The target is Diazepam-binding inhibitor-like 5.

Target sequence: MACAAVKQLKGPVSDQEKLVVYSFYKQATQGDCDIPAPPATDVKAKAKWEAWNENKGMSKMDAMRIYVTKVEELKKKETG

Starting nanobody (VHH) sequence: EVQLVESGGGLVQAGGSLRLSCVASGISISGKLMAWYRQPPGNERDWVATIIYNLEFYADSVKGRFTVSRDNAKNTLYLQMNSLEPEDTATYYCWDNRNNIWGQGTLVTVSS

The two are predicted to dock like this:
């Protein structure tokens, strides 16, 4: 399934790209970020929250299209 | 007040190219999520391309033909459209995700 596939990619996909692709997944499945920001001391959780929160306002359908299209592109690049 | 103004649309033959511009005012577009959508005649708006940081995302129908980019110094978003097809005929809009602001659009007509 495409939902977790970005974490499993083994190529030259940067951490920033993985985080951004993850954020579209969160917007697609859960909508606008509606939880409080984690403490700044939890660097990974804060980064994930911030990336998700940046997508506020984007429809779930568009977020899913962006996510799926990119994940499939990245998977093709790894296997191709 | 945030404003987006598209330009660069026009009539072009199939196989041709156009570059659309979207000038932003009242907001900096640097690093922010910005997108292009298009509305074909008689149809709903459809997603075309998105840019955030230096990352570009494209709908399958335009991948390989269209390129989204931006010039932070001019606060301007671009859409380079190559190998245009009649199915690309639409009014093209730029979109600021955070403020949910749309431009007024620029019409692209691709003749066969």
């Amino acid at each position: 399934m495409a939902c977790a596939a970005v974490k499993q990619l083994k190529g030259p996909v940067s951490d920033q790209e993985k985080l951004v692709v993850y954020s579209f997944y969160k917007q697609a499945t859960q909508g606008d970020c509606d939880i409080p920001a984690p403490p700044a001391t939890d660097v990974k959780a804060k980064a994930k929250w911030e990336a998700w929160n940046e997508n506020k306002g984007m429809s779930k359908m568009d977020a899913m299209r962006i996510y799926v299209t990119k994940v499939e592109e990245l998977k093709k690049k790894e296997t191709g | 007040e945030v404003q987006l103004v598209e330009s660069g649309g026009g009539l072009v033959q199939a196989g041709g190219s156009l570059r659309l511009s979207c000038v932003a005012s009242g907001i900096s577009i640097s690093g922010k999520l910005m997108a292009w959508y298009r509305q074909p005649p008689g149809n709903e708006r459809d997603w075309v391309a998105t840019i955030i940081y230096n990352l570009e995302f494209y709908a399958d129908s335009v991948k390989g033909r269209f390129t989204v980019s931006r010039d932070n110094a001019k606060n301007t978003l671009y859409l380079q459209m190559n190998s245009l097809e009649p199915e690309d005929t639409a009014t093209y809009y730029c979109w600021d995700n955070r403020n949910n602001i749309w431009g007024q659009g620029t019409l692209v007509t691709v003749s066969s």

Every structure and every effect on binding described here is a computer prediction, plausible perhaps, but never measured.

## Mutant 1: L33A

The replacement L33A, in the binder's CDR1 loop, is predicted to leave binding about unchanged. Leu33 rests against the target's Phe24 and Met58. Alanine gives up that hydrophobic contact and instead meets the target's Glu54, hydrogen bonding to it through the binder's backbone, while binder Arg98 gains a salt bridge to the same glutamate. The gains and losses seem to cancel, and the starting design remains the parent, the design on which the next mutant is built.

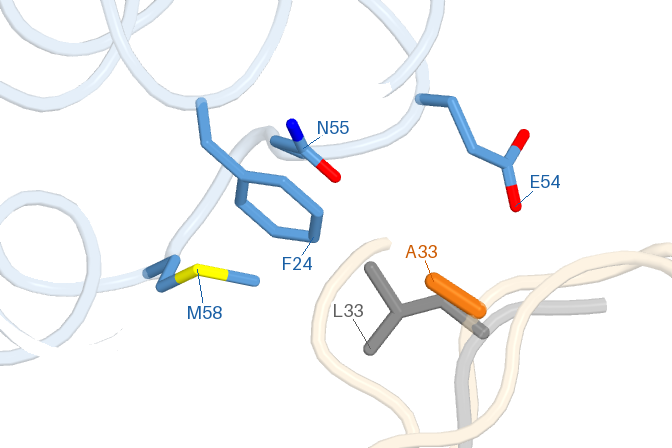
L33A, with the old side chain in gray, the new one in orange, and target residues Phe24, Glu54, Asn55 and Met58 in blue. Only one of the repeated predictions is pictured each time, with dashes for its possible hydrogen bonds; the text follows the consensus of the predictions, so the two can differ.

## Mutant 2: L33A/L55S/Y58G/N97T

Spread over all three CDRs, L33A/L55S/Y58G/N97T is predicted to bind far worse. The mutant cannot be placed reliably on the target, so only the old contacts offer clues. Binder Leu55 lies against the target's Glu17 and Val20, and binder Asn97 hydrogen bonds to the target backbone at Glu54 and Lys56. Since L33A alone is neutral, suspicion falls on the other replacements or on the combination.

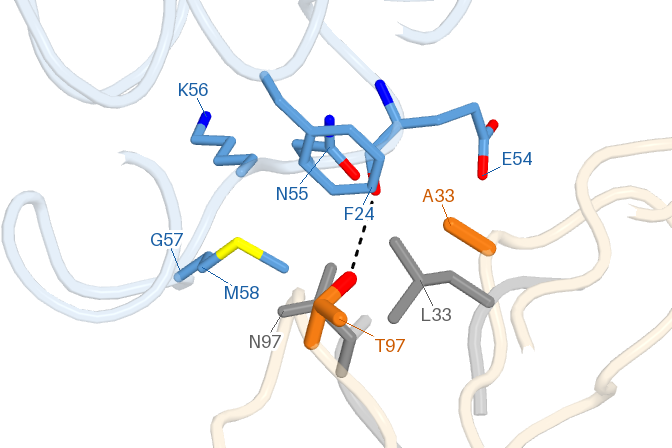
N97T and L33A, with target residues including Phe24, Glu54, Lys56 and Met58.

## Mutant 3: L33I/E56Q/F57M/Y58S

L33I/E56Q/F57M/Y58S, mostly a change to CDR2, comes out far behind in the prediction, with no trustworthy binding geometry. In the parent, Glu56 and Tyr58 only graze the target, but Phe57 nestles among the target's Val20, Phe24, Ile66 and Lys70. A flexible methionine may fill that largely hydrophobic patch less well than a rigid ring, though this replacement is not tested alone.

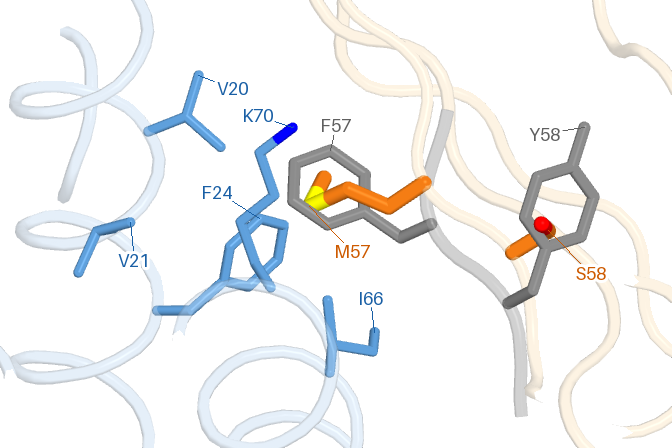
F57M and Y58S, with the target's Val20, Val21, Phe24, Ile66 and Lys70.

## Mutant 4: L33P

Back in CDR1, L33P is predicted to bind better. Like alanine, proline leaves the target's Phe24 and Met58 and sits against its Glu54. This time the neighboring binder residue, Lys32, forms a salt bridge with that glutamate. Proline restricts the backbone, so it may hold the loop in a useful shape that alanine does not enforce. This mutant becomes the parent.

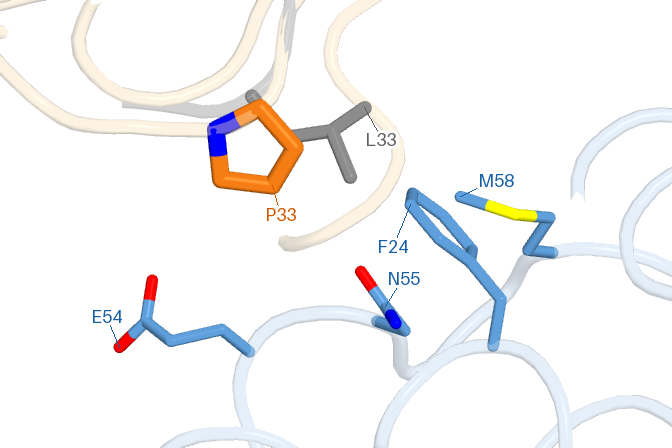
L33P beside the target's Phe24, Glu54, Asn55 and Met58.

## Mutant 5: R98Y

The CDR3 replacement R98Y is expected to help. Where Arg98 leans only on the target's Glu54, tyrosine spreads across its Asn53, Glu54 and Lys56, with a hydrogen bond to Asn53 and a backbone-to-backbone bond with Lys56. Binder Asn97 also picks up a hydrogen bond to the target backbone at Asn55. The broader fit of a flat ring with a polar tip apparently outweighs the loss of binder Lys32's salt bridge. R98Y joins L33P in the parent.

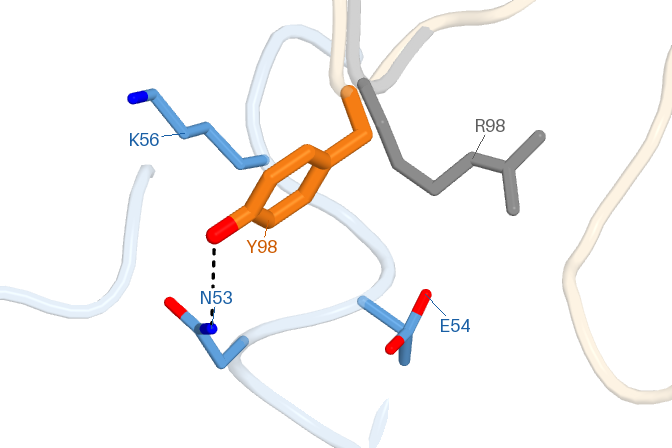
R98Y with the target's Asn53, Glu54 and Lys56.

## Mutant 6: P33K

P33K is predicted to destabilize the complex severely. The lysine trades proline's contact with target Glu54 for a hydrogen bond to target Asn55, and the effects reach CDR3. Binder Asn97 loses its bond to the Asn55 backbone, and binder Tyr98 no longer lies against the target's Asn53 and Glu54. A long, charged side chain here may unsettle the neighboring loop.

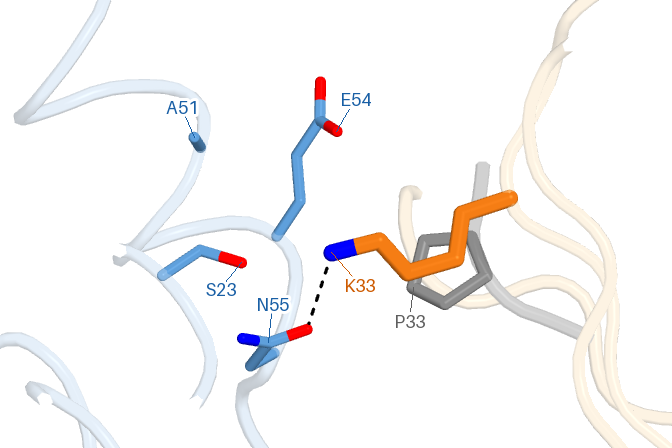
P33K near the target's Ser23, Ala51, Glu54 and Asn55.

## Mutant 7: K32N

The calculation strongly disfavors K32N, in CDR1, and finds no dependable arrangement of the two proteins. In this parent, Lys32 only brushes the target's Glu54, so the contacts do not explain such a large effect. Its positive charge or its influence on loop shape could matter.

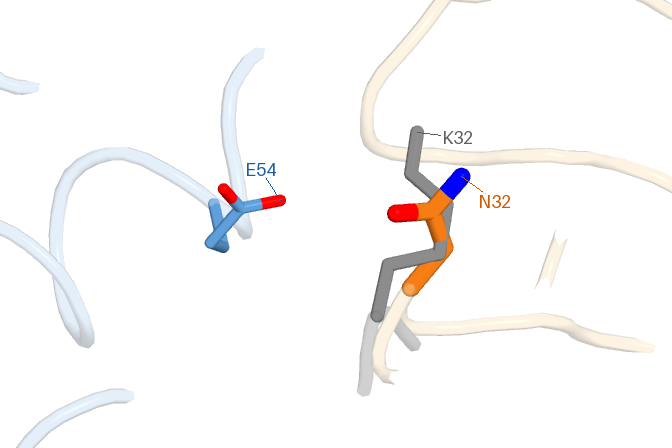
K32N laid onto the parent's pose, near the target's Glu54.

## Mutant 8: K32S/T50F/F57T/N97Y

K32S/T50F/F57T/N97Y is expected to hurt badly, and where the mutant would sit is uncertain. It removes the binder's Phe57 ring from the hydrophobic patch and replaces Asn97, which bonds to the target backbone. It also changes the sensitive Lys32 and adds bulk at binder position 50, at the edge of the target's Phe24 and Ile66. Any of these could contribute.

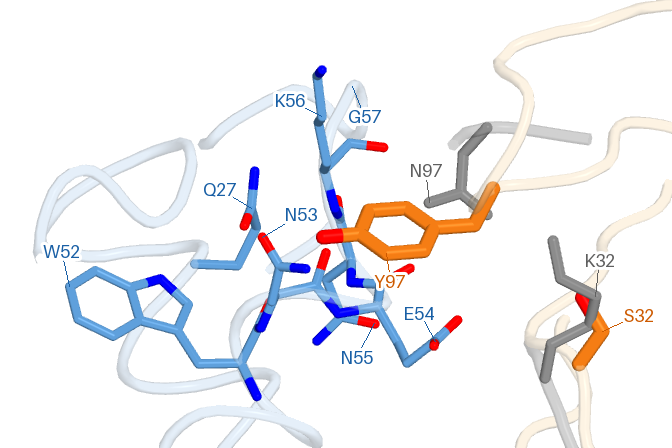
N97Y and K32S laid onto the parent's pose, with the target's Gln27 and Trp52 through Gly57.

## Mutant 9: I52D/Y53F/A59K/N97K

With I52D/Y53F/A59K/N97K, the nanobody is predicted to bind much worse, and no convincing complex emerges. The parent's Ile52 and Tyr53 both touch the target's Val20, a poor partner for a charged aspartate. Lysine is also unlikely to reproduce the backbone bonds of binder Asn97, and at binder position 59 it would lie near the target's positive Arg65. These possible costs cannot be separated.

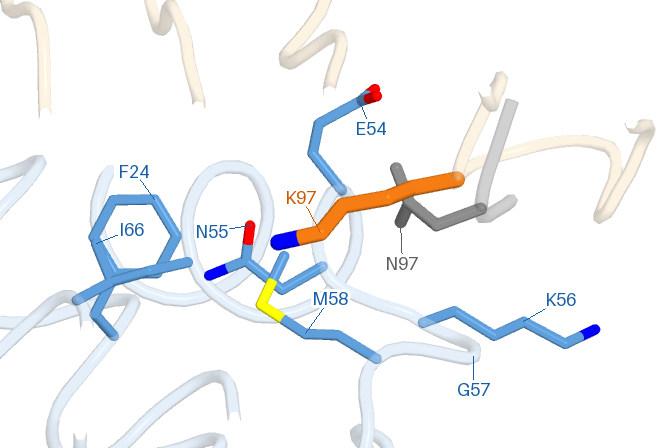
N97K laid onto the parent's pose, with the target's Phe24, Glu54 through Met58, and Ile66.

## Mutant 10: E56P

E56P, in CDR2, comes out about level with the parent in the prediction. Neither glutamate nor proline keeps a consistent contact with the target here, which fits the neutral result. The replacement is not kept.

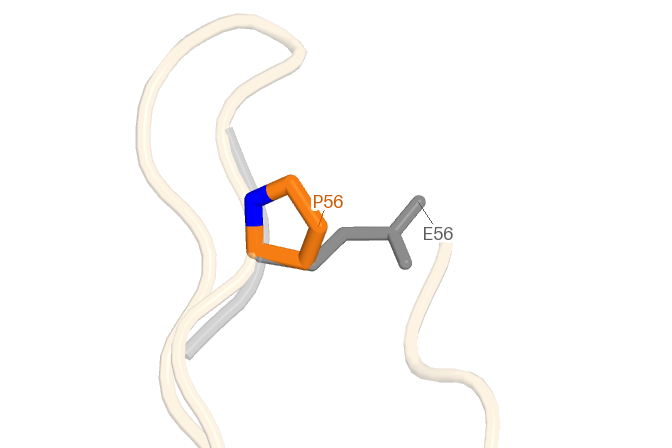
E56P, with no target residue close enough to be drawn.

## Mutant 11: G31H/P33Q/I52R/E56P

G31H/P33Q/I52R/E56P, spanning CDR1 and CDR2, is predicted to stabilize the complex. Binder Arg52 keeps isoleucine's contact with the target's Val20 and extends to its Ala51 and Glu54, hydrogen bonding to Ser23, Asn55 and the Ala51 backbone. Arginine's hydrocarbon stem and polar tip seem well matched to this mixed surface.

Binder Gln33 exchanges proline's contact with target Glu54 for packing against Phe24 and a hydrogen bond to Asn55. The backbone of binder Pro56 now bonds to target Lys70, and binder Lys63 pairs with target Glu73, while the new His31 makes no lasting contact. In return, the binder's Asn97 and Tyr98 lose their bonds to the target backbone at Asn55 and Lys56, respectively. No single replacement can take the credit from this comparison, and all four pass into the new parent.

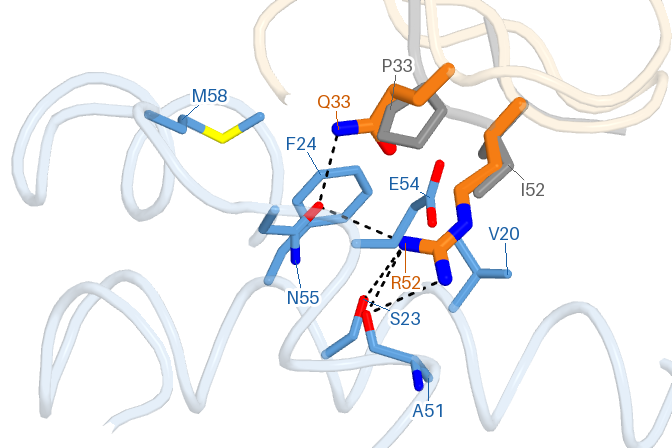
I52R and P33Q, with target residues including Val20, Ser23, Phe24, Ala51 and Asn55.

## Mutant 12: R52Q/Y53W/L55I/F57Y

The CDR2 set R52Q/Y53W/L55I/F57Y falls far behind in the prediction. The shorter Gln52 only skims the surface where arginine makes hydrogen bonds. Binder Trp53 keeps the target's Gln16 but loses its Val20, and binder Ile55 hardly reaches either, although Tyr57 retains the partners of the phenylalanine it replaces. The binder's Gln33, Pro56 and Tyr98 lose contacts too, suggesting a general loosening of the interface.

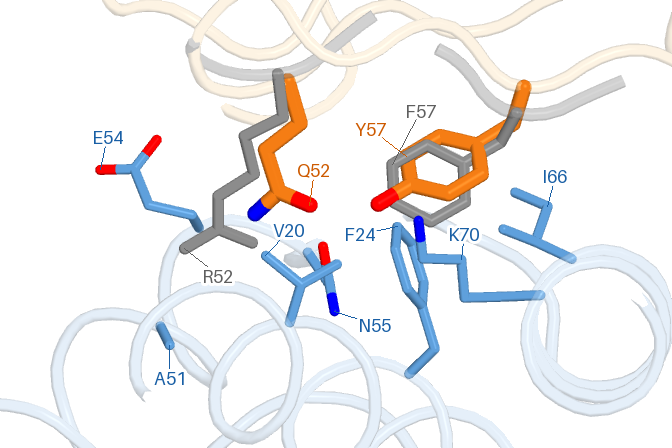
R52Q and F57Y, with target residues including Val20, Phe24, Asn55, Ile66 and Lys70.

## Mutant 13: W95S

In CDR3, W95S is predicted to bind far worse. Trp95 covers the target's Gly57 and Met58, whereas the small serine holds no stable contact. Binder Asn97 also loses its hydrogen bonds to the target backbone at Glu54 and Lys56. The large ring probably both buries target surface and helps position the nearby asparagine.

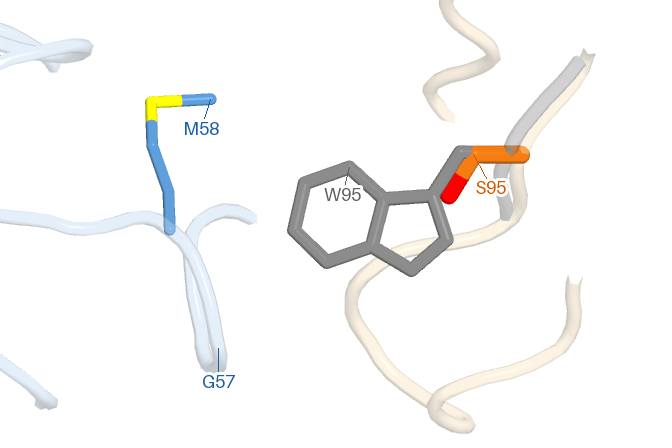
W95S beside the target's Gly57 and Met58.

## Mutant 14: R52P

R52P is disfavored by the calculation. Proline makes hydrophobic contact with the target's Val20 and Phe24, and binder Phe57 gains a contact with target Val21. However, arginine's hydrogen bonds vanish, as does the bond from binder Pro56 to target Lys70. This single replacement supports a real role for Arg52 in the model: extra nonpolar packing does not seem to repay the loss of its polar network.

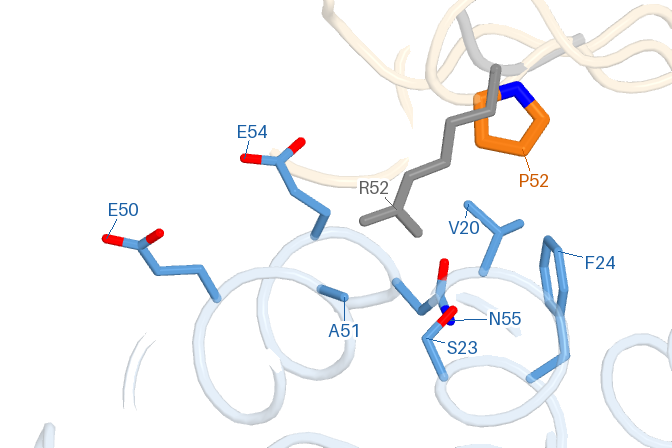
R52P with target residues including Val20, Ser23, Phe24, Ala51 and Asn55.

## Mutant 15: N97S

N97S, a swap between small polar residues in CDR3, is expected to hurt a great deal. Asn97 hydrogen bonds to the target backbone at Glu54 and Lys56, while serine makes only glancing contact there. The bond between binder Pro56 and target Lys70 goes as well. Serine can form hydrogen bonds, but it is probably too short to replace the amide, especially when the partners are backbone atoms with little freedom to move.

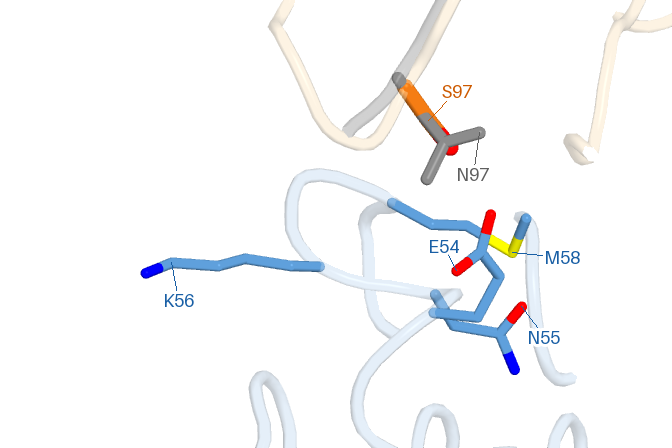
N97S with the target's Glu54, Asn55, Lys56 and Met58.

## Mutant 16: Y58W/W95M/N97D/Y98W

Y58W/W95M/N97D/Y98W is predicted to destabilize the complex greatly, leaving no reliable placement. The parent's Tyr58 is peripheral, but its Trp95, Asn97 and Tyr98 together hold the target from Asn53 to Met58. Aspartate lacks asparagine's hydrogen bond donor and would bring a negative charge near the target's Glu54. That is one plausible cause, alongside the changes to the flanking rings.

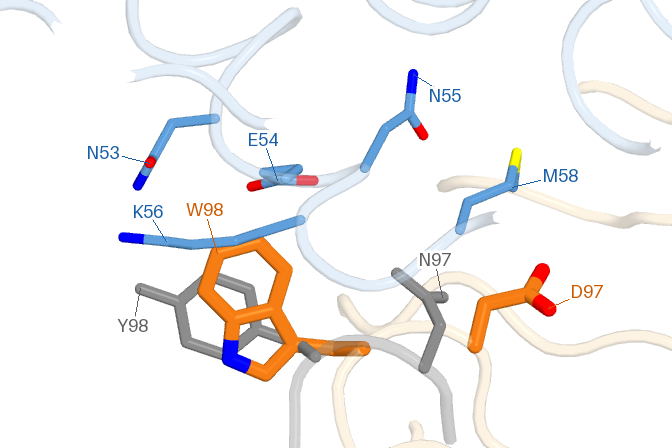
Y98W and N97D, with the target's Asn53, Glu54, Asn55, Lys56 and Met58.

## The final design

The best design is mutant 11, which is predicted to bind far better than the starting nanobody. It carries G31H/L33Q/I52R/E56P/R98Y, with position 33 having passed through proline along the way.

Final sequence: EVQLVESGGGLVQAGGSLRLSCVASGISISHKQMAWYRQPPGNERDWVATIRYNLPFYADSVKGRFTVSRDNAKNTLYLQMNSLEPEDTATYYCWDNYNNIWGQGTLVTVSS

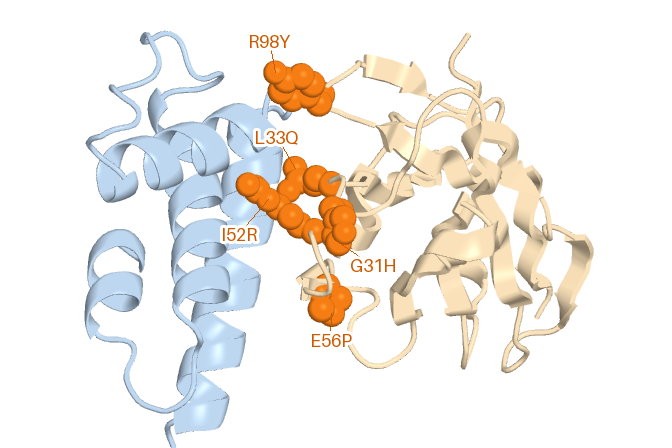
The whole final complex, with the target in pale blue, the binder in pale orange and the side chains that differ from the start as orange spheres.

## What this target wants

Along the target's stretch from Asn53 to Met58, the predictions favor a CDR3 with an amide between two aromatic side chains. Binder Trp95 covers Gly57 and Met58, binder Asn97 bonds to the backbone, and binder Tyr98 lies across Asn53, Glu54 and Lys56.

On the target's helices, the favored design combines hydrophobic cover with polar reach. Its Tyr53, Leu55 and Phe57 gather around target Val20, with the Phe57 ring extending to target Phe24 and Ile66. Binder position 52 suits a long hydrogen bond donor, with arginine reaching the target's Ser23, Ala51 and Asn55. Binder position 33 accepts alanine and does better with proline, while glutamine succeeds as part of a combination.

The framework also takes part, although no mutant tests it. Binder Tyr37 bonds to target Asp62, binder Trp47 rests on target Arg65 and Ile66, and the binder's Asp46 and Lys63 form salt bridges with the target's Arg65 and Glu73.

In the binder, the predictions argue against shrinking Trp95 or Asn97 to serine, and against lysine at 33, asparagine at 32 or proline at 52. Every combination that alters Phe57 or Asn97 also falls far behind, so the calculations favor keeping those residues and building new contacts around them.